# Fitting a minibinder to a mycobacterial carrier domain

The binder covers a largely helical surface of its target, a carrier domain-containing protein from Mycobacteriales. Methionine, leucine, valine and proline side chains lie exposed there, alongside a serine and several charged residues. The sequence shown may be just one domain of the protein.

Target sequence: MTADAAVAERVRKLVYAMAPDPQGPAEDSQRLIEDLGFDSLRLMELTVVLERSFGLPRYKPEQLVGVRRVGEVIALVATALAAGEQS

Starting minibinder, 69 residues: PEEIIRALRRNGYDTDGMDDMVLAFMIIFLEDKMRRYGLTAEEAYDRHRDQFLRDLRKALAIAAARAAQ

All structures here are computed, and every effect on binding is a model's estimate rather than a measurement.

At the start, the binder's second helix lies across target S40, L41, M44, T47, V48, P61, L64 and V65. Its third helix also meets target L41 and M44, and reaches target E45 and E51. Each candidate is made from the running best, initially the starting design, and compared with it. Changes are always in the binder, and target residues are marked as such.

## I28→R, R47→V and I62→L

What follows from adding an arginine to helix 2, removing one from helix 3, and exchanging isoleucine for leucine? Predicted binding is reduced. I28 lies against target S40 and V65, I62 meets target L41, M44 and E45, and R47 has no steady partner. The candidate cannot be placed reliably, so its contacts are unknown, though a charge beside valine may be costly. The starting design stays.

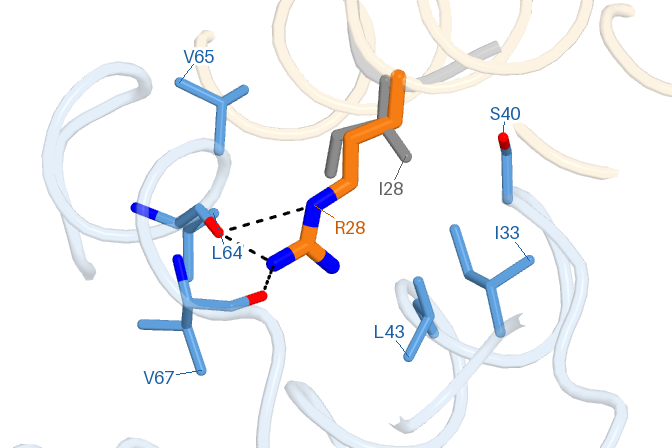
I28→R near target S40, L64 and V65, with the old side chain gray, the new one orange and target residues blue. Only one of the repeated predictions is pictured each time, with dashes for its possible hydrogen bonds; the text counts only contacts that most of the models share.

## I62→V and R66→V

How do two valines fare in helix 3? They are predicted to destabilize the complex and are not kept. The shorter V62 retains target M44 but loses target L41 and E45, while V66 trades a salt bridge with target E51 for contact with target V48. Elsewhere, M21 gains target R58 and A24 loses target L64. Lost reach and lost charge pairing could both contribute.

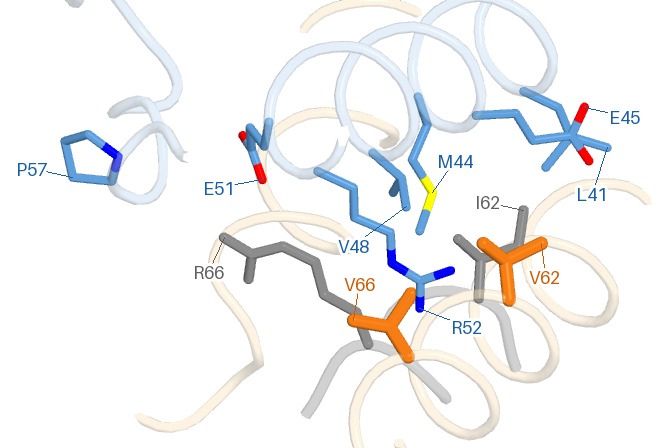
I62→V and R66→V beside target L41, M44, E45, V48 and E51.

## F29→V and E31→Q

What if helix 2 gives up a ring and a negative charge? By the model, the candidate is far less likely to bind. F29 only grazes target S40, as E31 does target V65, and no dependable arrangement emerges after the changes. Such light contacts do not explain so large a loss.

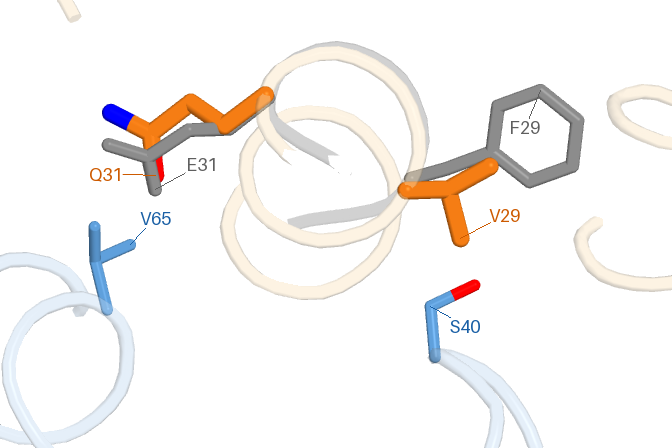
F29→V and E31→Q overlaid on the earlier pose, with target S40 and V65.

## E2→N and F25→K

How does the binder respond to asparagine in helix 1 and lysine in helix 2? Predicted binding is sharply reduced. E2 has no lasting target contact, whereas F25 rests on target S40 and L41. The new binding geometry is uncertain, but lysine plausibly brings a charge that prefers water into a spot the ring keeps dry.

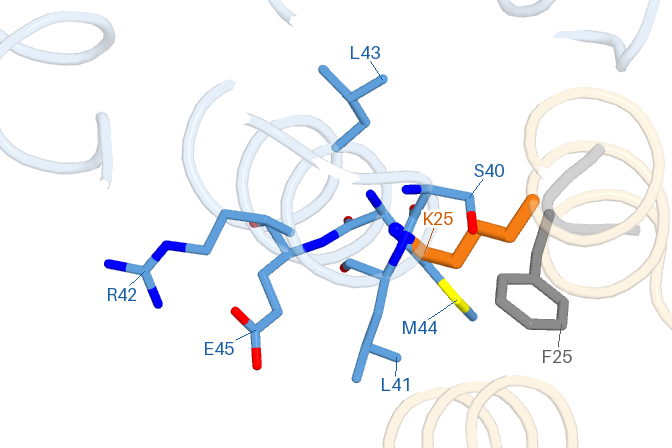
F25→K overlaid on the earlier pose, near target S40, L41 and M44.

## A24→S, E31→A and A59→R

Suppose two alanines become serine and arginine while a glutamate becomes alanine: what happens? The changes are expected to reduce affinity greatly. A24 sits against target P61 and L64, A59 against target M44, and E31 brushes target V65. The model cannot settle on a placement for the candidate. Polar groups facing these nonpolar patches are a possible cause.

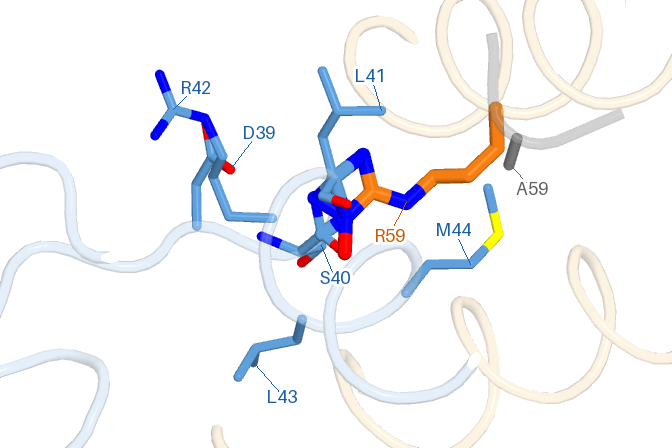
A59→R among target D39, S40, L41 and M44.

## L23→M and K58→E

What comes of methionine in helix 2 and a charge reversal in helix 3? The pair underperforms badly in silico. L23 touches target P61 and K58 leans on target L41, but their replacements cannot be located with confidence. Glutamate offers a leucine less hydrocarbon than lysine does, which may matter, although neither change is tested alone.

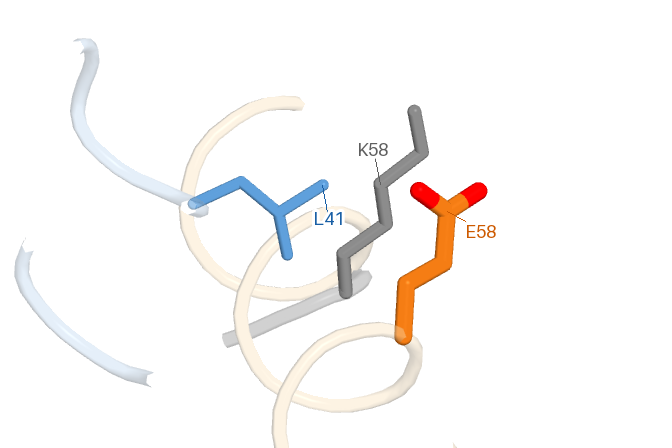
K58→E next to target L41.

## D55→Y, K58→M and A59→W

What do three uncharged, sizeable side chains do for helix 3? They are predicted to destabilize the complex strongly. Beforehand, D55 sits near the like-charged target D39, K58 meets target L41, and A59 meets target M44. No trustworthy pose follows. Any relief from repulsion may be outweighed by added bulk, and the starting design remains the running best.

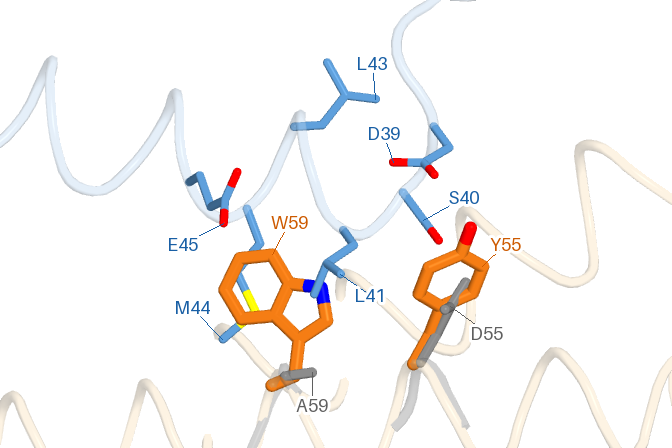
D55→Y and A59→W overlaid on the earlier pose, with target D39, L41 and M44.

## M21→L and F25→M

How does helix 2 fare with leucine replacing methionine and methionine replacing phenylalanine? Predicted binding is greatly improved, and this candidate becomes the running best. L21 keeps target M44 and T47 while releasing target V48. Position 25 keeps target S40 but switches from target L41 to M44. A flexible, nonpolar chain may follow this surface better than a rigid ring, though the two changes share the credit.

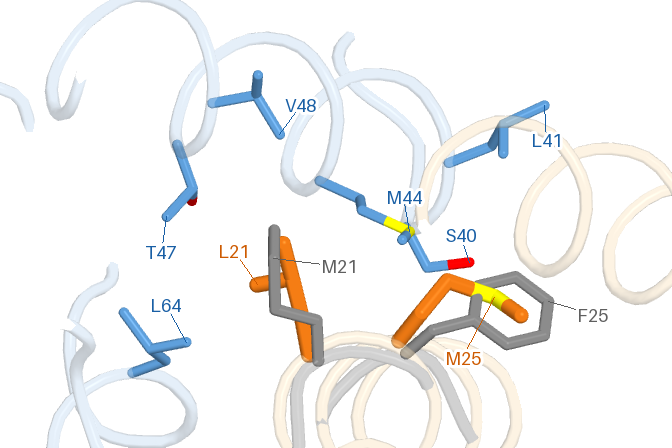
M21→L and F25→M against target S40, L41, M44, T47 and V48.

## I27→L, F29→I and D32→E

What is the effect of three helix 2 changes that preserve nonpolar or acidic character? The model finds binding far less likely. I27 contacts target V65, while F29 and D32 skim target S40 and I33, respectively. Without a reliable pose for the candidate the cause is unclear, but similar chemistry does not guarantee a similar fit.

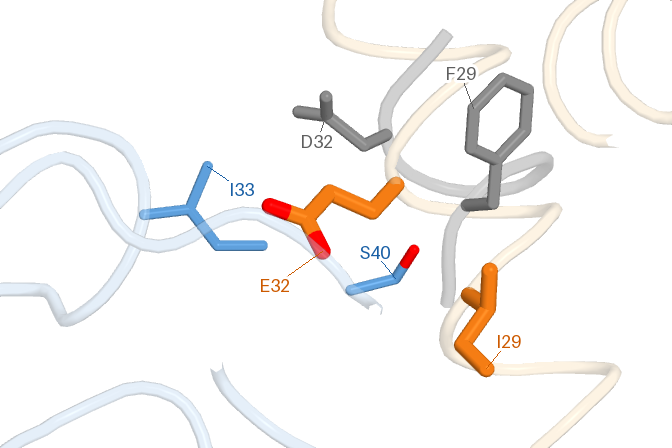
D32→E and F29→I overlaid on the earlier pose, beside target I33 and S40.

## R6→E, D20→E and A24→F

What happens when two glutamates arrive with a phenylalanine? The set is expected to reduce affinity and is dropped. Position 6, in helix 1, has no steady target contact either way, and position 20 stays on target P61. F24 keeps alanine's partners, target P61 and L64, and adds target L43, M44 and V65. This broader contact does not account for the decline.

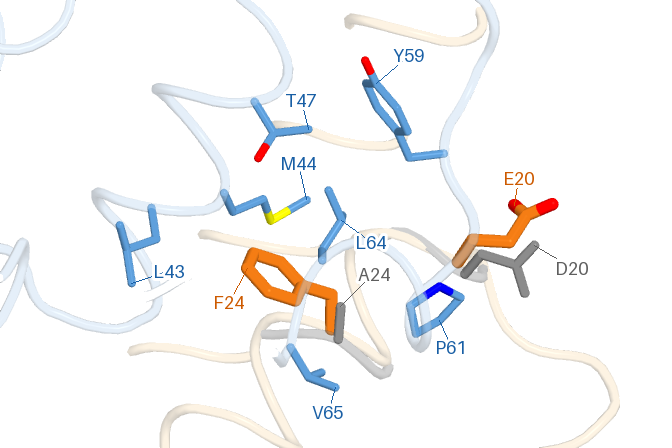
A24→F and D20→E with target L43, M44, P61, L64 and V65.

## R35→Y and A59→W

How do new aromatic rings in helices 2 and 3 perform? They underperform by a wide margin in silico. R35 lies near the positive target R68, whereas Y35 just brushes target E34. W59 extends from target M44 to target S40 and L41. Meanwhile M25 gains target L43 and I28 loses target S40, suggesting that the large ring disturbs neighboring packing.

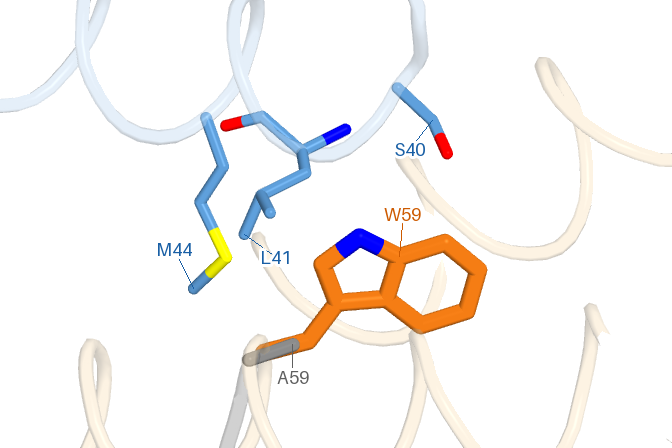
A59→W facing target S40, L41 and M44.

## R35→A and R66→N

What if two arginines become short and neutral? Predicted binding is steeply reduced. In the running best, R66 forms a salt bridge with target E51 and lies against target R58 despite their like charges, while R35 is near target R68. The candidate's placement is unresolved. Losing the salt bridge may cost more than easing those repulsions returns.

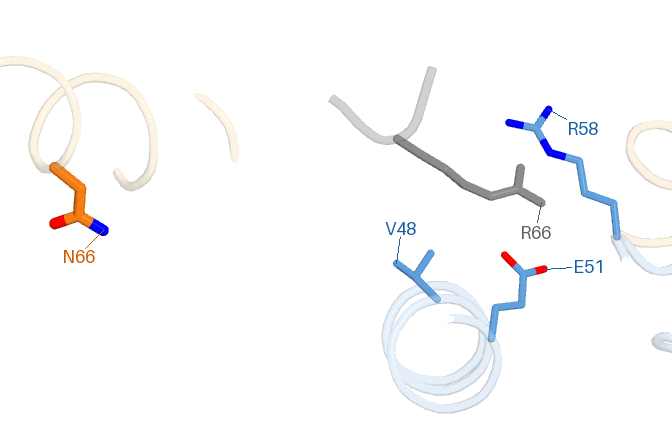
R66→N overlaid on the earlier pose, near target V48, E51 and R58.

## D20→E, D32→E and R36→F

Where do two longer acids and a phenylalanine in helix 2 lead? They are predicted to destabilize the complex severely. E20 adds target K60 to the existing contact with target P61, and E32 firms up a faint contact with target I33. F36 loses arginine's light touch on that same isoleucine. These modest shifts leave the large drop unexplained.

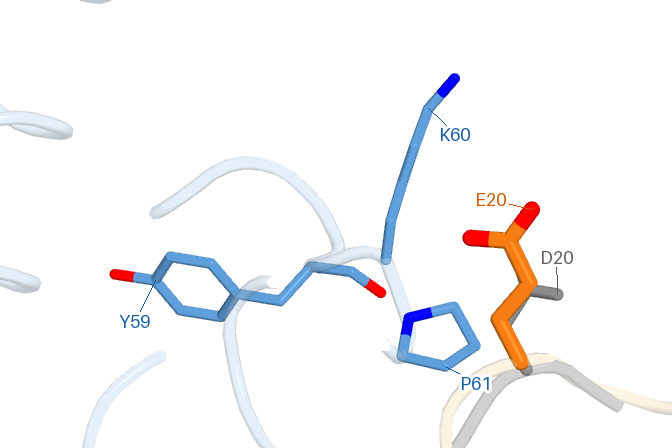
D20→E beside target Y59, K60 and P61.

## R54→A, D55→L and A59→F

How does a more hydrophobic helix 3 compare? It is much less likely to bind, by the model. Position 54 has no steady partner before or after. L55 removes the charge near target D39 but scarcely reaches target L41. F59 spreads from target M44 onto target S40 and L41, while M25 and I28 lose target S40 and I62 loses target E45. The ring seems to gain its place at its neighbors' expense.

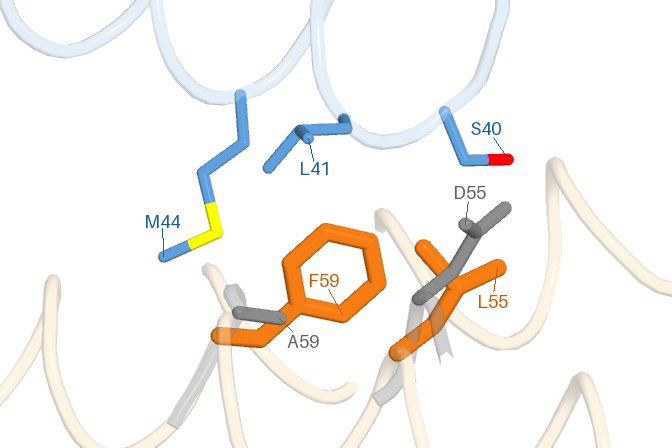
A59→F and D55→L against target S40, L41 and M44.

## A24→G, M25→F and A59→M

What results from glycine and a restored phenylalanine in helix 2, with methionine in helix 3? The combination is expected to reduce affinity markedly and is discarded. G24 loses target L64 and hardly meets target P61. F25 makes a backbone hydrogen bond to target S40 and contacts target L43, M44, T47 and L64, while M59 covers target S40, L41 and M44. However, I27 and I28 both lose target V65. Glycine, lacking a side chain and tending to loosen helices, may weaken this edge of the interface.

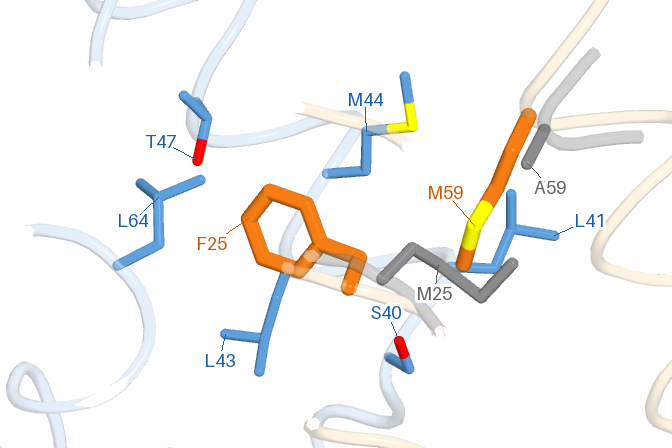
M25→F and A59→M among target S40, L41, L43, M44, T47 and L64.

## A24→F, L53→K and A59→M

What happens with phenylalanine in helix 2 and lysine and methionine in helix 3? The candidate outperforms the running best in silico and takes its place. Beyond the alanines' contacts, F24 adds target V65 and M59 adds target S40 and L41. Position 53 still has no steady partner. V22 gains target M44, and M25 gains target L43 and exchanges packing against target S40 for a backbone hydrogen bond. L21 releases target T47, and I27 releases target V65.

F24 and M59 each appear in an earlier unsuccessful candidate, so their value probably depends on the accompanying changes. An indirect contribution from K53 is also possible.

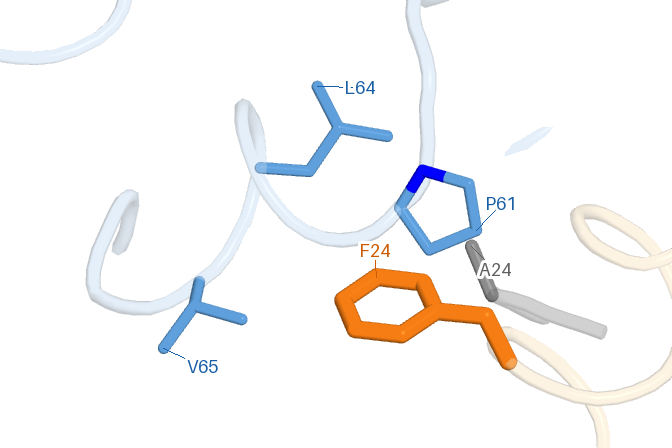
A24→F against target P61, L64 and V65.

## M59→Y and A67→D

What do tyrosine and aspartate bring to helix 3? Predicted binding is reduced, and neither is kept. Y59 retains methionine's partners and hydrogen-bonds to target S40. D67 turns a glancing contact with target R58 into a salt bridge, and R66 gains target V48. Yet V22 loses target M44, D55 loses target L41, and M25 loses its backbone hydrogen bond. The new polar pairings, which must compete with water, may not repay those losses.

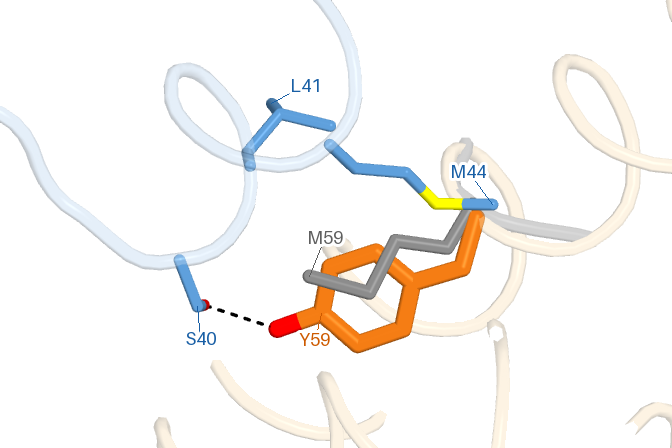
M59→Y beside target S40, L41 and M44.

## R35→H and R66→F

How do histidine and phenylalanine serve in place of two arginines? They are predicted to destabilize the complex greatly, so the running best stands. H35 loses a faint contact with target E34. F66 lies against target V48, E51, R52 and R58, but cannot reproduce arginine's salt bridge to target E51 or its hydrogen bond to the backbone of target Y59. M25 also loses its backbone hydrogen bond. A nonpolar ring appears poorly suited to this charged patch.

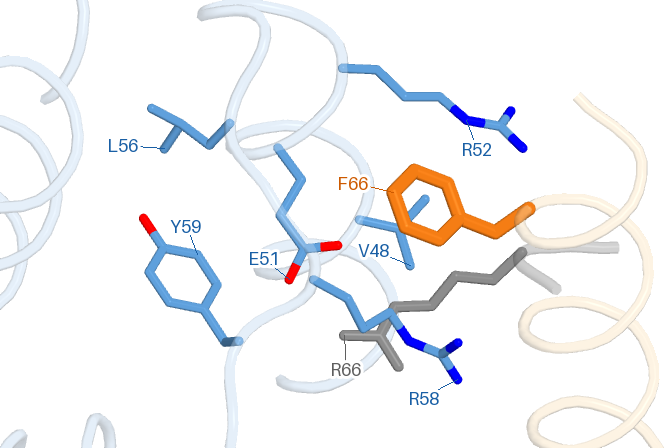
R66→F among target V48, E51, R52, R58 and Y59.

## What the target asks of a binder

The overall best design carries M21→L, A24→F, F25→M, L53→K and A59→M. Its predicted binding is greatly improved over the start, and the model is confident in its interface.

Final sequence: PEEIIRALRRNGYDTDGMDDLVLFMMIIFLEDKMRRYGLTAEEAYDRHRDQFKRDLRKMLAIAAARAAQ

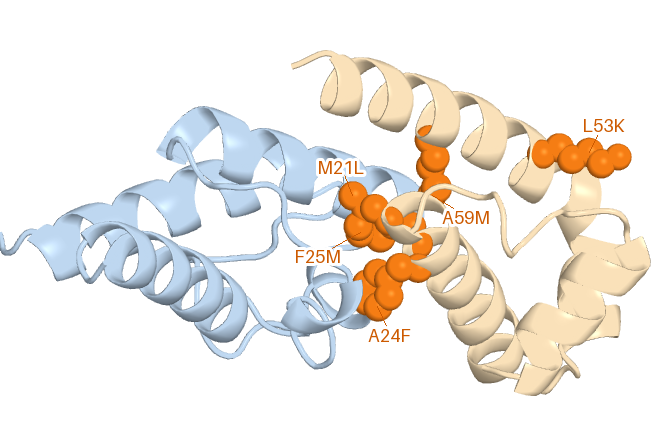
The whole final complex, with the target pale blue, the binder pale orange and side chains that differ from the start as orange spheres.

Because the changes come in groups, preferences at single positions are inferences. The predictions favor nonaromatic, hydrophobic side chains around target M44, supplied by L21, V22, M25, M59 and I62. Flexible methionines suit positions 25 and 59, beside target S40, which I28 also contacts. D55 and K58 help cover target L41. On the patch formed by target P61, L64 and V65, the favored design places F24, in company with M59 and K53, and rests D20 on the proline. At the charged edge, the predictions favor arginine at 66, reaching target E51 and the backbone of target Y59.

They disfavor combinations that put charges at 25, 28 or 59, aromatic rings at 59, glycine or serine at 24, or neutral residues at 66. Even lightly engaged positions such as 29 deserve care. A new contact is best judged together with the contacts that its neighbors lose.